# Designing an antibody Fv against a bacterial thioredoxin

The target is a bacterial thiol-disulfide isomerase/thioredoxin.

Target sequence: MKDIKVLGSGCANCKTTLKLIEEVAQARGVAINLEKVDDMAAILGYGVMSTPGVVIDGKVVHAGGVPDRRKVEAWLA

Starting Fv, numbered sequentially along each chain: VH: QVQLVQSGAEVKKPGASVKVSCKAFGYTFTLSLIHWVRQAPGQGLEWVGWINPYNGKTKYAQKFQGRVTMTRDTSISTAYMELSRLRSDDTAVYYCARGPVDDDDYDNVVWGQGTMVTVSS VL: DIQMTQSPSSVSASVGDRVTIACRASQDIYKVLNWYQQRPGKAPQLLIYAADNLKSGVPSRFSGSGSGTDFTLTINSLQPEDFATYYCQQGYGQLSTFGGGTKLEIK

Backbone model:
Amino acid sequence: MKDIKVLGSGCANCKTTLKLIEEVAQARGVAINLEKVDDMAAILGYGVMSTPGVVIDGKVVHAGGVPDRRKVEAWLA
Amino acid sequence: QVQLVQSGAEVKKPGASVKVSCKAFGYTFTLSLIHWVRQAPGQGLEWVGWINPYNGKTKYAQKFQGRVTMTRDTSISTAYMELSRLRSDDTAVYYCARGPVDDDDYDNVVWGQGTMVTVSS
Amino acid sequence: DIQMTQSPSSVSASVGDRVTIACRASQDIYKVLNWYQQRPGKAPQLLIYAADNLKSGVPSRFSGSGSGTDFTLTINSLQPEDFATYYCQQGYGQLSTFGGGTKLEIK
Repeated sequence: MKDIKVLGSGCANCKTTLKLIEEVAQARGVAINLEKVDDMAAILGYGVMSTPGVVIDGKVVHAGGVPDRRKVEAWLA
Repeated sequence: QVQLVQSGAEVKKPGASVKVSCKAFGYTFTLSLIHWVRQAPGQGLEWVGWINPYNGKTKYAQKFQGRVTMTRDTSISTAYMELSRLRSDDTAVYYCARGPVDDDDYDNVVWGQGTMVTVSS
Repeated sequence: DIQMTQSPSSVSASVGDRVTIACRASQDIYKVLNWYQQRPGKAPQLLIYAADNLKSGVPSRFSGSGSGTDFTLTINSLQPEDFATYYCQQGYGQLSTFGGGTKLEIK
């Protein structure tokens, strides 16, 4: 089961990213633990320069803009 | 009003070090990255790195690894960039800039006025 | 590091012209690209963030477009005060880079 964090203070892109990850996980039958991180000090602590950020099992895999579906599919393969 | 105010111009000899300061006003200092960018005379902008003022974490462009140190003092809302083992091609204007992470904050992007560092024998 | 290739390096144009400046990233940076204007002797000023969002107070003749690796800055109806150098900057991930700049000269 992958631990996935979406970094962002509640912007539309952050919500879209959460929804996309949920949809891909459901479509592929992959169990995930999905968490939103919206505290700015915590977000900055991951060392990203732009939100939404995506952290998978403690590693920053994306920082800026909504990831495309193909990238999310690769993460959940 | 968001503002970054930098220390004054410096003249240094090759082999010396320089430390430029950048004092922040008008926002919560610990909740935005501070970027450092330089520009040699007649040249383009060159990203040096950032510091996270909350925890002091830094990232540097590979070119500057081992010569640059960024620090901060949160009690006076001030970031610092120190460049060591100076050489003549380090002559540049050094800027600090506020780097917000969220789109809602980009109307408050601001650059410091720049600090001229001249390295000459 | 993500390389940013900016073209052209310079352009001459007349007042009223439409000018397009291109910026290309060495890898997918999504829409995490800023455009800056720098007038001679001044600090850079942010024009556009996240590829296509105008900063407050920037004239509507400036626009940005693109995503992924290919981005453009367009200036419609060029004005004399638009003489400057323009830079793109990527901010994807944890490291930033600038394009080499485009000097816009007014004929």

All structures and outcomes here are computed predictions, plausible but untested by experiment.

1. What happens when the starting design, the first baseline, takes heavy-chain Tyr54His with light-chain Asp28Tyr and Gly93Arg? Result: The variant ranks far worse and cannot be placed reliably on the target. In the baseline, heavy-chain Tyr54 rests on target Ala41, light-chain Asp28 lies near the like-charged target Asp68, and light-chain Gly93 forms backbone hydrogen bonds with target Met49 and Ala63. Arginine may crowd that close backbone pairing, though no mutation is isolated.

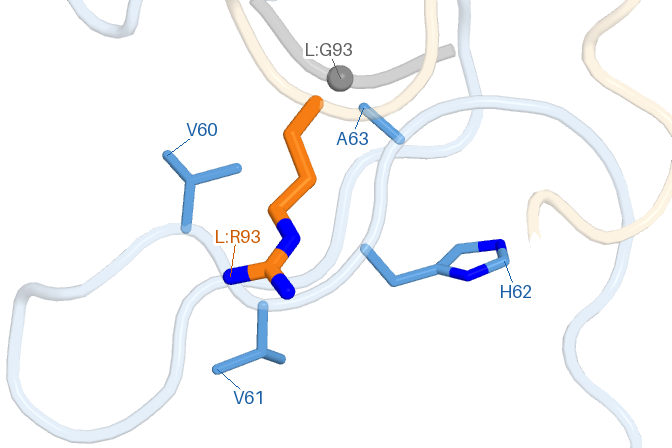
Light-chain Gly93Arg beside target Val61, His62 and Ala63, with the old residue gray, the new one orange and the target's residues blue. Only one of the repeated predictions is pictured each time, with dashes for its possible hydrogen bonds; the text counts only contacts that most of the models share.

2. How does heavy-chain Asn52Ser fare with light-chain Tyr92Gln and Gly93Ile? Result: This is a far poorer predicted binder, with no dependable pose. All three original residues make hydrogen bonds: heavy-chain Asn52 to the target Leu44 backbone, light-chain Tyr92 to target His62 and Lys71, and Gly93 through its backbone. Serine and glutamine may fall short of those partners, while branched isoleucine may not fit where glycine does.

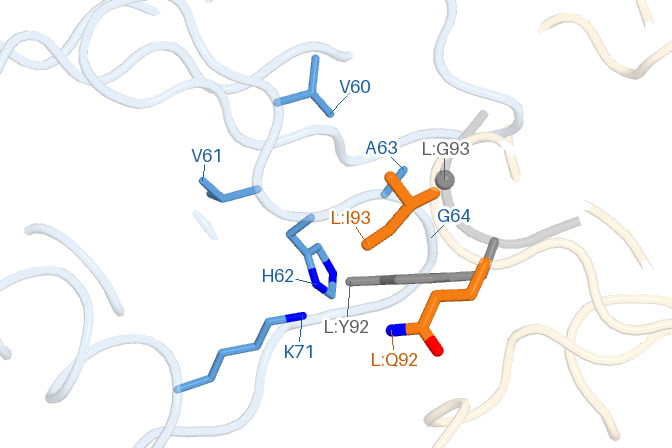
Light-chain Gly93Ile and Tyr92Gln near target His62, Ala63 and Lys71.

3. What about heavy-chain Val101Ile with light-chain Tyr30Asn and Gly91Ser? Result: The variant ranks better and becomes the baseline. In CDR-L1, Tyr30 lies against target His62, Pro67 and Lys71; Asn30 keeps the His62 contact and adds hydrogen bonds to the target backbone at Gly64 and Val66. A short amide plausibly suits this loop's exposed backbone. Light-chain Ser91 firms up a faint contact with target Met49. Heavy-chain Ile101 meets target Met40, replacing valine's contacts with Leu44, Met49, Ser50 and Thr51. Any of the three mutations could contribute.

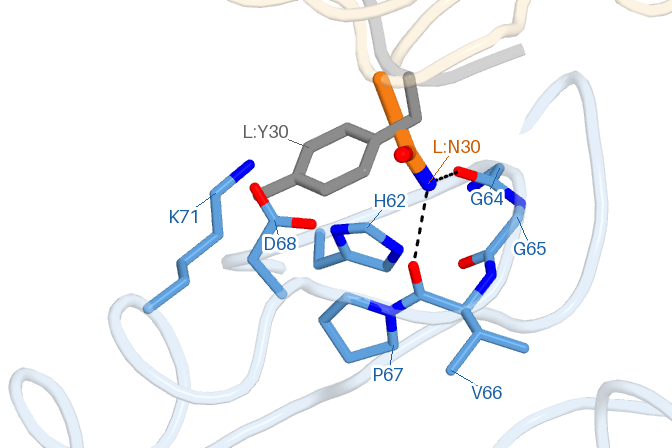
Light-chain Tyr30Asn beside target His62, Gly64 and Val66.

4. What do light-chain Asn30Tyr, Tyr92Phe and Gly93Arg do together? Result: They are computed to be highly unfavorable, leaving the pose uncertain. The light chain gives up the amide at 30 and the hydroxyl at 92, and gains bulk at 93. Together these probably disrupt hydrogen bonding around target His62 to Val66.

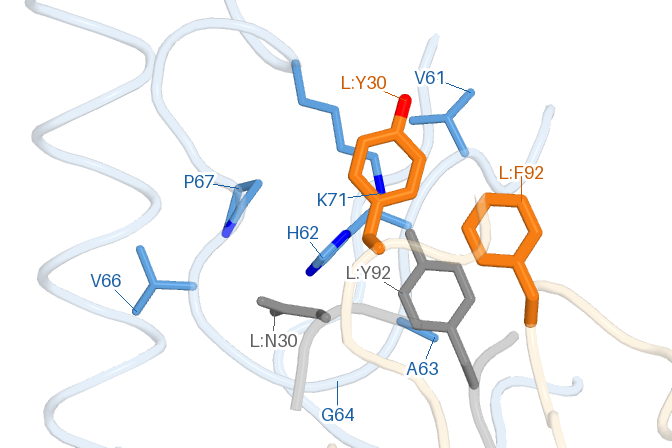
Light-chain Asn30Tyr and Tyr92Phe near target His62, Val66 and Lys71.

5. How does heavy-chain Ser32Met combine with light-chain Tyr92Trp and Leu95Val? Result: The variant greatly underperforms in silico. Light-chain Trp92 still touches target Ala63 but lacks tyrosine's packing on His62 and its hydrogen bonds to His62 and Lys71. Heavy-chain 32 and light-chain 95 only graze target Leu44 and Met49, respectively, before and after. Losing tyrosine is therefore the likeliest cause, although it is not tested alone.

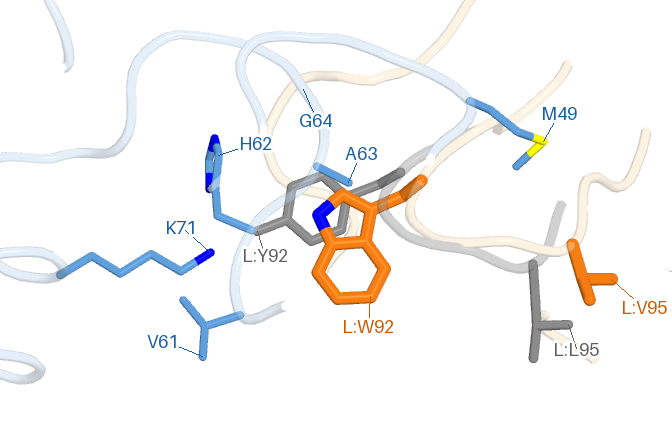
Light-chain Tyr92Trp and Leu95Val with target Met49, His62, Ala63 and Lys71.

6. What does light-chain Leu95Ile do alone? Result: It ranks about the same, and the baseline stays. Both isomers merely brush target Met49, so moving the branch point apparently matters little.

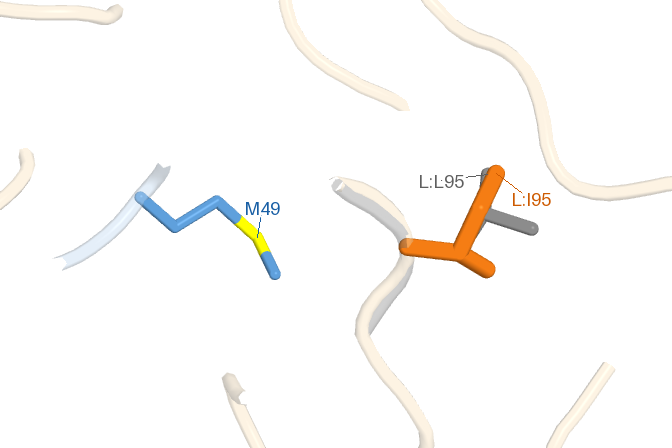
Light-chain Leu95Ile beside target Met49.

7. What follows from heavy-chain Asn52Ile with light-chain Asn30Tyr and Ser96Arg? Result: The set is predicted to diminish binding sharply, and no reliable pose emerges. It removes two amides that hydrogen-bond to the target backbone. It also replaces small light-chain Ser96, which sits against target Met49, with a long, charged side chain that probably suits this hydrophobic neighbor poorly.

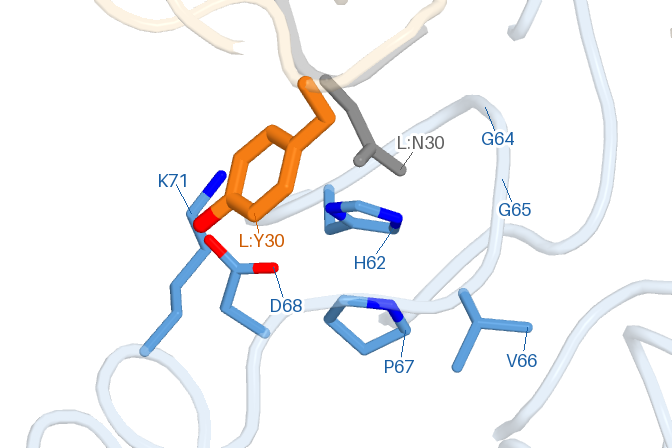
Light-chain Asn30Tyr laid onto the baseline pose, near target His62, Gly64 and Val66.

8. How does heavy-chain Asp102Ser compare? Result: It is computed to be roughly neutral and is not kept. This CDR-H3 aspartate hydrogen-bonds to target Ser9, whereas serine only skims target Thr51. Meanwhile, heavy-chain Ile101 gains a contact with target Ile43. Either the hydrogen bond is worth little or the new packing offsets its loss.

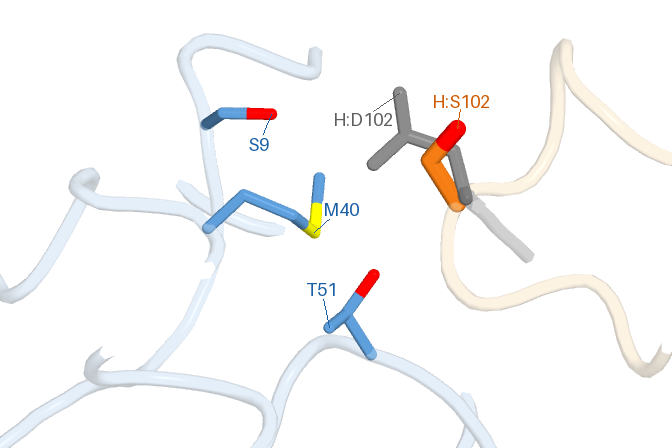
Heavy-chain Asp102Ser with target Ser9, Met40 and Thr51.

9. What is the effect of light-chain Asn30Tyr, Lys55Gln and Ser96Arg? Result: The variant ranks far worse, without a trustworthy pose. Light-chain Lys55 has no consistent target contact. Suspicion thus falls on the two mutations shared with variant 7, which alter residues touching the target's Gly64 loop and Met49.

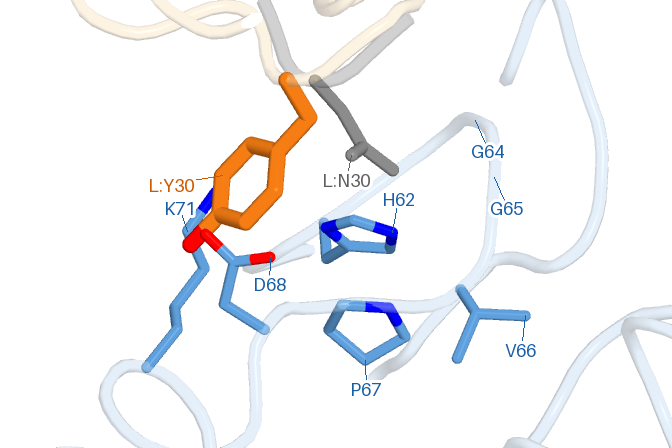
Light-chain Asn30Tyr superimposed on the baseline pose, beside target Gly64, Val66 and Pro67.

10. How do heavy-chain Ile101Phe and Asp103Tyr fare with light-chain Asn30Phe? Result: They make a much poorer predicted binder. Heavy-chain Tyr103 extends aspartate's contact with target Thr51 to Met40, Met49 and Ser50, and hydrogen-bonds to the Val48 backbone. Light-chain Gln94 also reaches target Val60. However, heavy-chain Phe101 scarcely meets Met40, and heavy-chain Leu33, Tyr54 and Asp102 lose contact with target Met49, Ala41 and Ser9, respectively. Light-chain Phe30 trades hydrogen bonds for packing on target Pro67 and Lys71. The added rings seem to displace more useful interactions than they supply.

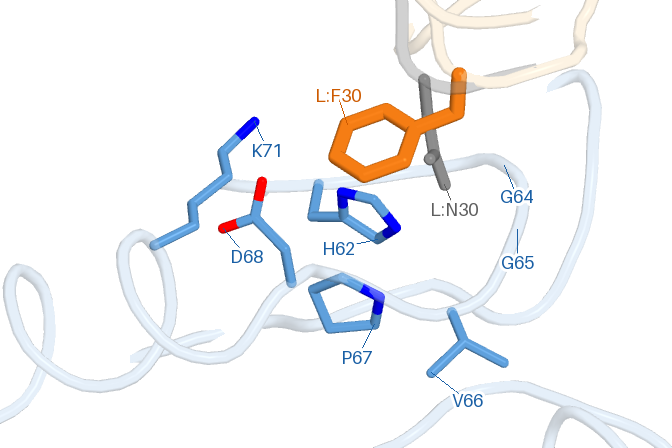
Light-chain Asn30Phe with target His62, Pro67 and Lys71.

11. What does light-chain Asn30Phe do by itself? Result: It is computed to be strongly unfavorable. The ring lies against target His62 and Lys71 but cannot hydrogen-bond to the Gly64 and Val66 backbone, and packing appears a poor substitute. This mutation could account for much of variant 10's decline.

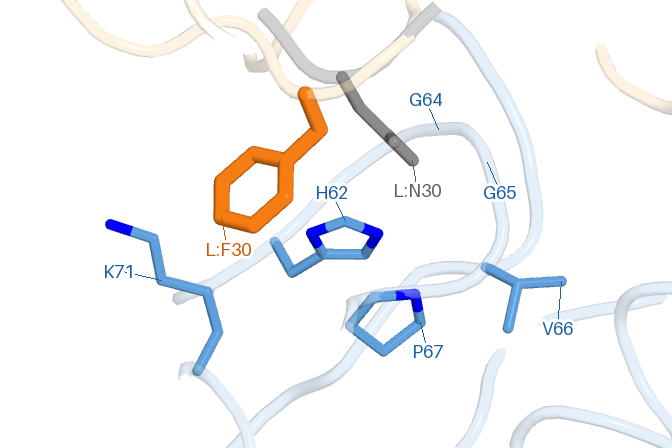
Light-chain Asn30Phe beside target His62, Gly64, Val66 and Lys71.

12. What comes of light-chain Val32Ser? Result: The variant underperforms in silico. Valine sits snugly against target Gly64, while serine makes only glancing contact with target Ser50, Ala63 and Gly64. The smaller, polar side chain probably leaves the flat glycine surface poorly covered.

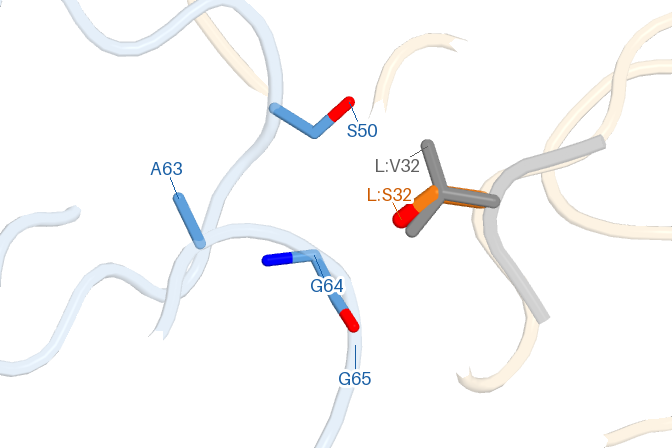
Light-chain Val32Ser near target Ser50, Ala63 and Gly64.

13. What about heavy-chain Pro100Ala and Asp103Glu with light-chain Ser96Arg? Result: The variant ranks far worse, and its placement is uncertain. In the baseline, heavy-chain Pro100 grazes target Met49 and Asp103 touches target Thr51. Removing proline may loosen CDR-H3. Every variant carrying light-chain Arg96 lacks a reliable pose, which suggests crowding at Met49, though that mutation never appears alone.

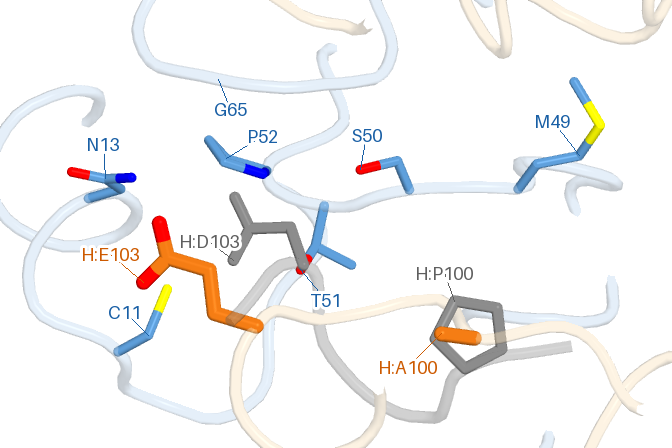
Heavy-chain Asp103Glu and Pro100Ala laid onto the baseline pose, near target Met49, Ser50 and Thr51.

14. How does the lone light-chain reversion Asn30Tyr fare? Result: It is predicted to diminish binding. Tyrosine touches target His62, Pro67, Asp68 and Lys71 but forfeits the hydrogen bonds to Gly64 and Val66. The penalty is smaller than phenylalanine's, yet both results suggest that bonding to this backbone is worth more than broad ring contact.

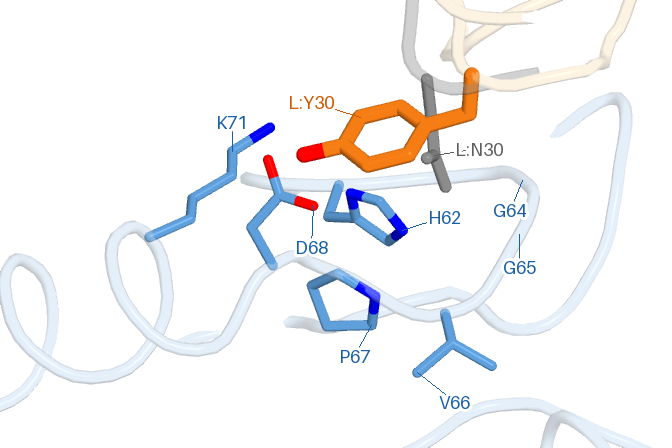
Light-chain Asn30Tyr with target His62, Pro67, Asp68 and Lys71.

15. What happens with heavy-chain Gly99Phe and Asp103Leu plus light-chain Leu95Ile? Result: The variant outperforms the baseline in silico and replaces it. The mutated residues' own contacts do not explain why: heavy-chain Phe99 has no stable contact, Leu103 gives up target Thr51 and just brushes target Asn13, and light-chain Ile95, neutral alone, still grazes target Met49. However, heavy-chain Ile101 gains packing on target Ile43, Met49 and Thr51, so the flanking mutations may seat CDR-H3 better.

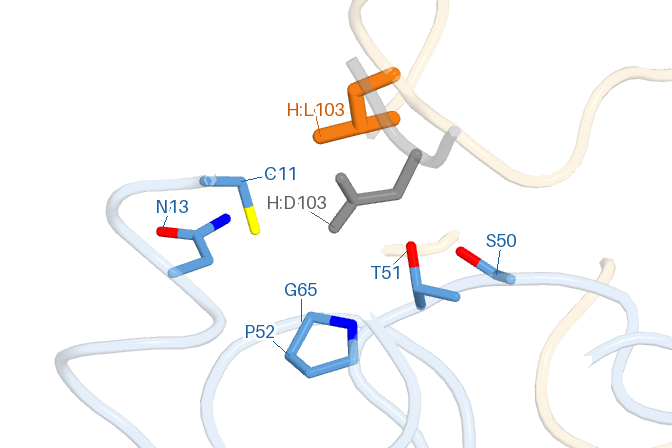
Heavy-chain Asp103Leu near target Cys11, Asn13 and Thr51.

16. What does light-chain Lys31Asn do? Result: It is predicted to boost binding and is kept. Lysine makes no lasting target contact, while asparagine lightly touches target Gly64 and Gly65. Such faint contact explains little, though a shorter, neutral side chain may fit more easily beside this loop.

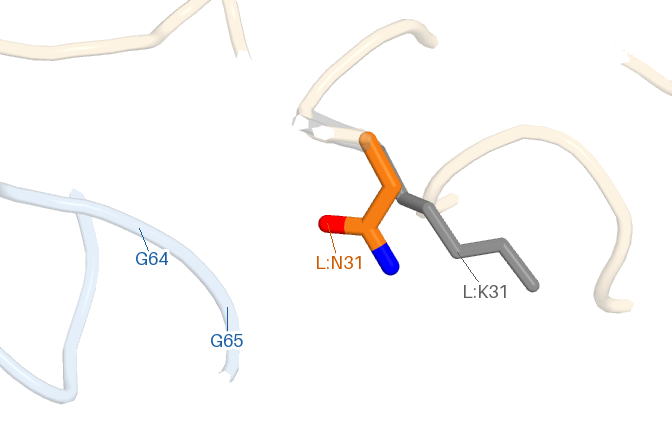
Light-chain Lys31Asn beside target Gly64 and Gly65.

Variant 16 is the best design overall, ranking far better than the start with a confidently predicted interface. It carries heavy-chain Gly99Phe, Val101Ile and Asp103Leu, and light-chain Tyr30Asn, Lys31Asn, Gly91Ser and Leu95Ile.

Final Fv: VH: QVQLVQSGAEVKKPGASVKVSCKAFGYTFTLSLIHWVRQAPGQGLEWVGWINPYNGKTKYAQKFQGRVTMTRDTSISTAYMELSRLRSDDTAVYYCARFPIDLDDYDNVVWGQGTMVTVSS VL: DIQMTQSPSSVSASVGDRVTIACRASQDINNVLNWYQQRPGKAPQLLIYAADNLKSGVPSRFSGSGSGTDFTLTINSLQPEDFATYYCQQSYGQISTFGGGTKLEIK

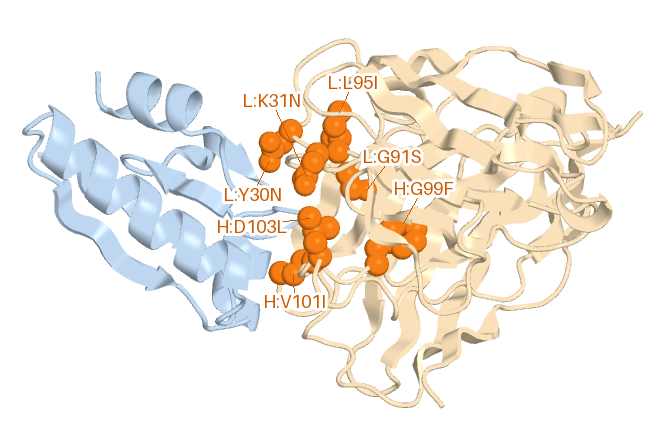
The final complex, with the target pale blue, the binder pale orange and side chains that differ from the start as orange spheres.

For this target, the predictions favor hydrophobic packing around Met49 and the Met40 to Leu44 helix. Heavy-chain Leu31, Leu33, His35, Trp50 and Tyr54 cover that surface, while Asn52 hydrogen-bonds to its backbone. Aliphatic heavy-chain Ile101 spans target Met40, Leu44 and Met49 and pairs its backbone with target Thr51.

Along target His62 to Val66, they favor close hydrogen bonding and a snug fit from the light chain: an amide at 30, asparagine over lysine at 31, valine over serine at 32, tyrosine at 92 and glycine at 93. They disfavor aromatic rings at light-chain 30. On the weaker evidence of combined mutations, they also disfavor replacing light-chain Tyr92, adding bulk at 93 or placing arginine at 96.